Designing a minibinder against a putative transcriptional regulator from Pseudomonadota

The site on this putative transcriptional regulator from Pseudomonadota poses a mixed chemical problem. Its helices present leucines, alanines and a tyrosine close to glutamates, a glutamine and an arginine, so a binder has to cover a greasy surface while accommodating the polar groups around it. The structures and binding effects described here all come from computation, and none has been measured.

The target sequence is: MVNQLCRRTLTSAAEAEADALRDALLQLLPAALAPDDAPEANPEALPGDSLLEYARQLIDESLGQASLDPDALARRMKISVRRLYRLFEAENDSVCRYIQHRRLQRCAQDLSNPALKSHSITTIAFKWGFVDSAHFSRPFKKHYALAPREYRQRALA

The starting design, an 85-residue helical minibinder, is: PPNFSPSFRLFLFALMQLFKIYHARGLVDEMRRELLDAVSDPKERSLIEVGMEANQEMADDPAADPNDLQALARRVAAGLARRAQ

The binder's first helix lies across the site, with its second and third helices contacting one flank. Mutations always refer to the binder. Each variant is compared with the parent sequence, meaning the best design up to that point.

The first variant, M16R, replaces a first-helix methionine that only grazes target Q57. The modelled interaction gets stronger, and this becomes the parent sequence. The arginine hydrogen bonds to Q57, and binder L35 picks up contact with target R22. A long hydrogen-bond donor probably suits the glutamine's amide better than methionine does.

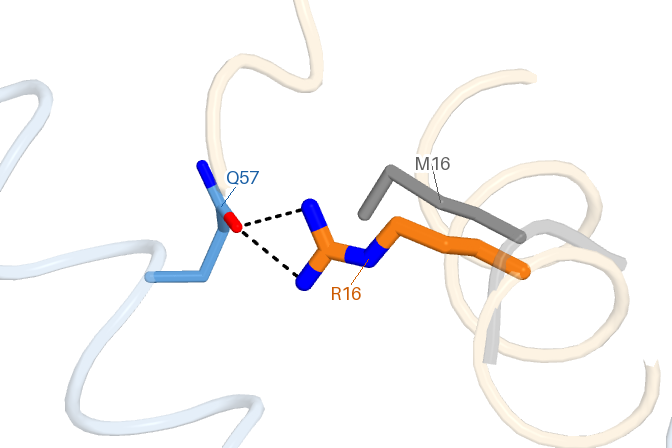
M16R beside target Q57, with the old side chain in gray, the new one in orange and target residues in blue. In every panel, a dashed line is a polar contact in that particular model; some don't hold up in repeat predictions, and the text doesn't count them.

L10A and R16M together shorten a leucine that rests against target L28, P43, L46 and Y54 and undo the previous mutation. The variant scores below the parent sequence and is dropped. The alanine keeps only L28 and P43, and the methionine has no steady partner. Thinner hydrophobic packing and the missing hydrogen bond could both contribute.

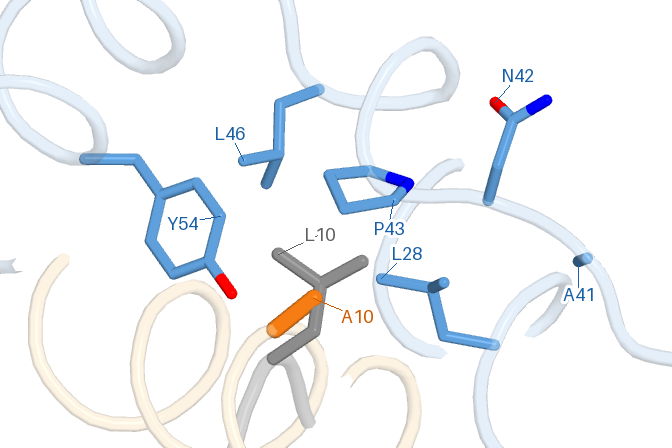
L10A with target L28, A41, N42, P43, L46 and Y54.

A14K and L35R put positive charges in place of a first-helix alanine lying just short of target L21, L25, L28 and L46, and a second-helix leucine touching target R22. The result is a large predicted loss, and neither is kept. The lysine forms a salt bridge with target E53 and the arginine with target E15 and D19, but binder F13 loses target L46 and S50. Crowding a charge in among leucines may cost more than the salt bridges return, although the two mutations cannot be separated.

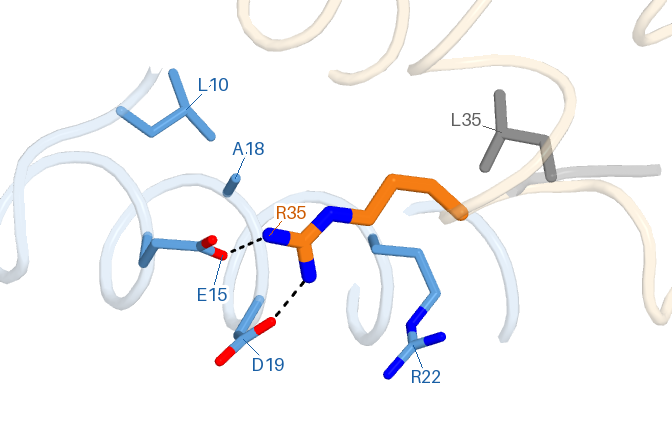
L35R with target L10, E15, A18, D19 and R22, the old binder superimposed on the new pose.

K20R and L27R alter positions in the first and second helices that have no steady contact with the target. The pair is predicted to be beneficial, and both enter the parent sequence. Neither arginine finds a lasting partner, and binder L35 loses target R22, so the contacts do not explain the gain.

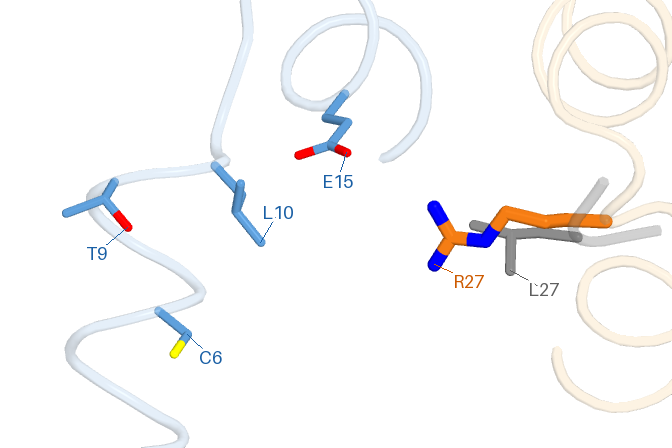
L27R with target C6, T9, L10 and E15.

E34M replaces a second-helix glutamate that, in the current parent sequence, only brushes target R22. It is predicted to be neutral and is not adopted. The methionine packs against R22, while binder F13 loses target S50. Nonpolar contact with the arginine seems to serve about as well as a nearby opposite charge.

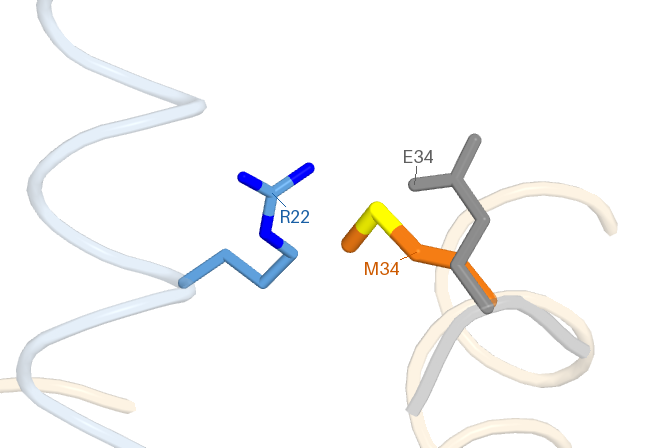
E34M beside target R22.

Q17E changes a first-helix glutamine lying against target L21. The variant scores level with the parent sequence, which stays in place. Glutamate keeps the L21 contact, and binder L35 regains target R22. The two side chains have similar shapes, which may matter more here than their charge.

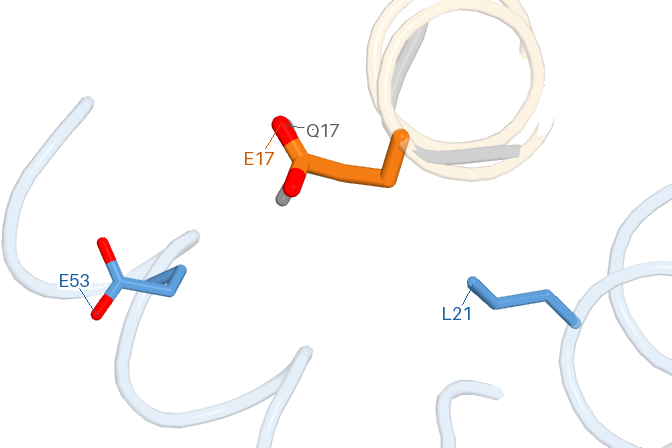
Q17E with target L21 and E53.

In the third helix, L47D swaps out a leucine covering target L29 and L33. The modelled interaction gets weaker, so the leucine stays. Aspartate reaches only L33, and binder F11 loses target L28. A short, charged side chain is probably a poor cover for this pair of leucines.

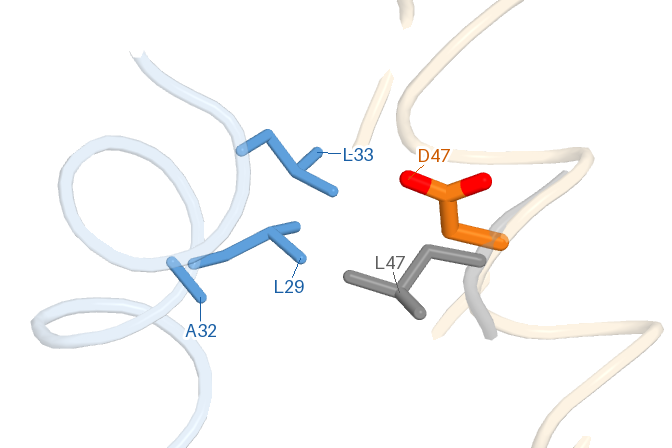
L47D with target L29, A32 and L33.

F13S removes a first-helix ring that spans target L46, S50, E53, Y54 and Q57. This is predicted to diminish binding sharply and is set aside. Serine touches only Y54, and binder R16 loses its hydrogen bond to Q57. Binder Q17 gains a hydrogen bond to S50, but that apparently cannot replace the broad packing of the ring.

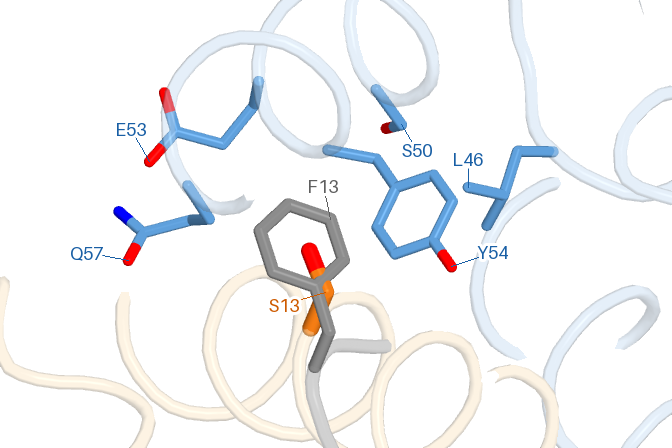
F13S with target L46, S50, E53, Y54 and Q57.

The next variant combines R9S, F13H and A14L in the first helix. In the parent sequence, the arginine forms a salt bridge with target E61, the phenylalanine makes the contacts just described, and the alanine touches target L25. It scores far below the parent sequence and is discarded. The salt bridge disappears, with serine touching target Y54 instead, while histidine retains only target E53 and leucine meets target A24 and L25. A smaller, more polar ring may fill the phenylalanine's place poorly, but any of the three mutations could contribute.

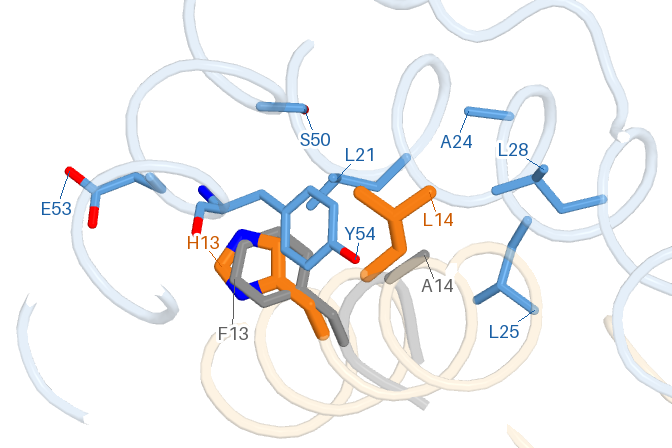
F13H and A14L with target L21, A24, L25, L28, S50, E53 and Y54.

L18M exchanges a first-helix leucine nestled among target A18, L21, R22 and L25. Predicted binding is essentially unchanged, and the parent sequence is retained. Methionine keeps all of these contacts except A18, suggesting that a flexible hydrophobic chain of similar size can do the same job.

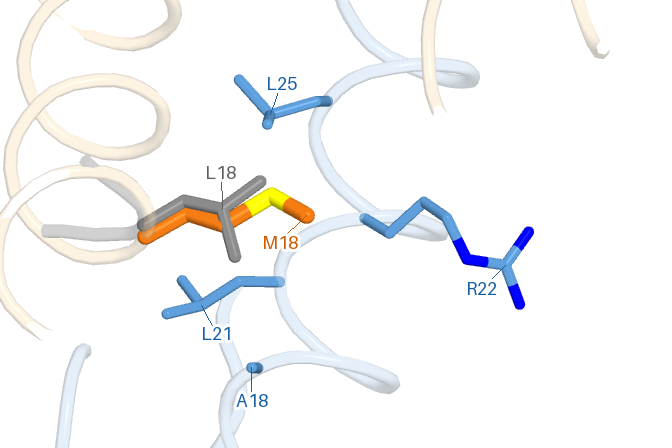
L18M with target A18, L21, R22 and L25.

A14L returns alongside L69Y, enlarging both the alanine against target L25 and a fourth-helix leucine against target Q57. The modelled interaction gets much weaker, and neither is carried forward. The new leucine reaches target A24, L25 and L46, and the tyrosine hydrogen bonds to Q57. However, binder L10 and F13 both lose L46, and binder R16 loses its bond to Q57. The larger residues may be displacing their neighbours. Every variant that enlarges binder A14 fares badly, though each also carries other mutations.

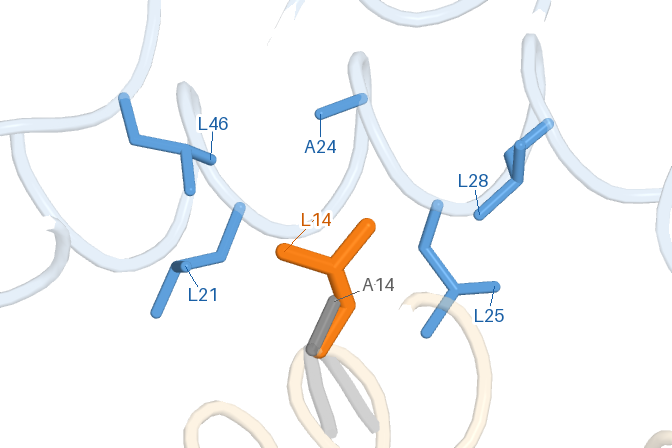
A14L with target L21, A24, L25, L28 and L46.

R16Q, L18F and A38V change the arginine bonded to target Q57, the leucine among target A18, L21, R22 and L25, and a second-helix alanine on target L26. The combination is predicted to be deleterious and is dropped. All three replacements keep their predecessors' partners, and only the contact between binder L69 and Q57 disappears. The contacts say little about the cause, though the added bulk may fit less comfortably.

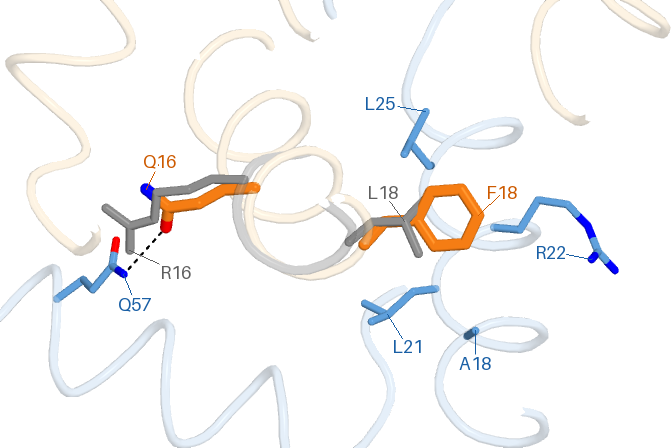
L18F and R16Q with target A18, L21, R22, L25 and Q57.

F13W, A38Y and E44R replace the ring beside target Y54, the alanine on target L26 and a third-helix glutamate lying against target L29 and L33. A large predicted loss follows, so the parent sequence stands. Tryptophan keeps the phenylalanine's partners and arginine adds target P30, but tyrosine has no steady contact. It may be too big for the alanine's place, although the other two mutations could share the cost.

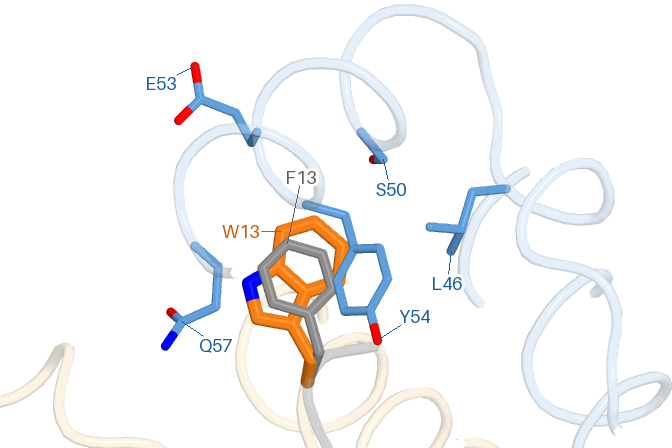
F13W with target L46, S50, E53, Y54 and Q57.

At the end of the first helix, R25F replaces an arginine that just skims target A14. The mutation is predicted to be neutral and is not taken up. The phenylalanine packs along target R8 to T11 and against target A14, with a backbone hydrogen bond to R8, and binder R27 also engages target R8 and L10. These added contacts near the target's N-terminus appear to be worth little.

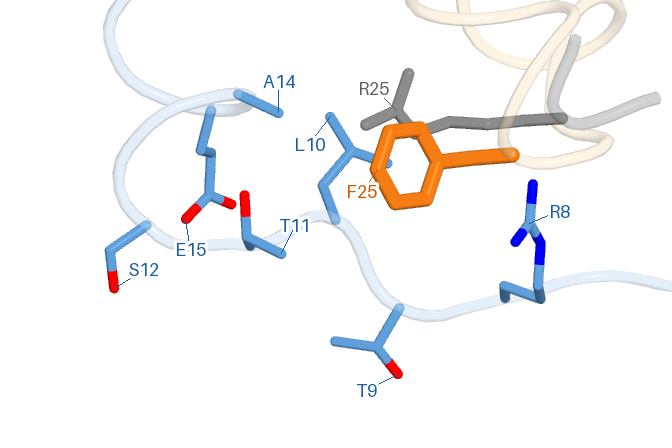
R25F with target R8, T9, L10, T11, S12, A14 and E15.

Q17E, R32G and R74E together change the glutamine on target L21 and two arginines, in the second and fourth helices, that lack steady target contacts. The combination is predicted to boost binding and becomes the parent sequence. Glutamate still touches L21, the other two positions remain without partners, and binder F13 loses target S50. Since Q17E alone is neutral, the gain probably involves one or both arginine replacements, perhaps through the binder's own fold or charge. The contacts do not account for it.

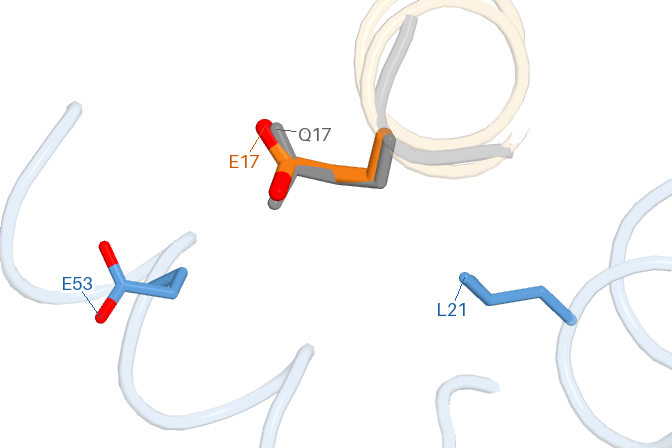
Q17E with target L21 and E53.

That variant is the best design overall, carrying M16R, Q17E, K20R, L27R, R32G and R74E. It scores far above the starting design, and its interface is predicted with confidence.

Its sequence is: PPNFSPSFRLFLFALRELFRIYHARGRVDEMGRELLDAVSDPKERSLIEVGMEANQEMADDPAADPNDLQALAERVAAGLARRAQ

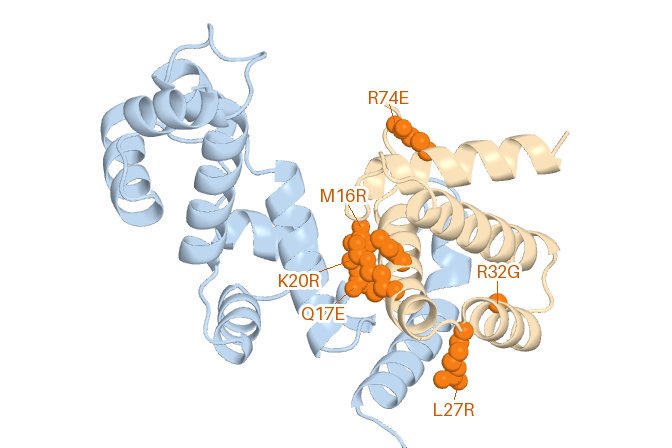
The final complex, with the target in pale blue, the binder in pale orange and side chains that differ from the start as orange spheres.

Against this target, the predictions favor a closely fitted hydrophobic face on the binder's first helix. Its clearest requirement is phenylalanine at binder position 13, against target L46, E53, Y54 and Q57. Binder L10 covers target L28, P43, L46 and Y54, and binder F11, which is never varied, covers target L25, L28, L29 and A32. Binder position 18 accepts leucine or methionine against target L21, R22 and L25, while position 47 favors leucine over aspartate on target L29 and L33. At the polar edge, arginine at binder position 16 is preferred to methionine for target Q57. Binder R9 pairs with target E61, though its value is not tested alone.

The predictions argue against shrinking the hydrophobic anchors or making them polar. They also suggest keeping binder positions 14 and 38 small, although that evidence comes from combined mutations. Binder positions 17, 25 and 34 tolerate the substitutions tried, and positions away from direct contact are worth exploring. Extra salt bridges or peripheral contacts do not by themselves bring a predicted gain, least of all when the central packing is disturbed.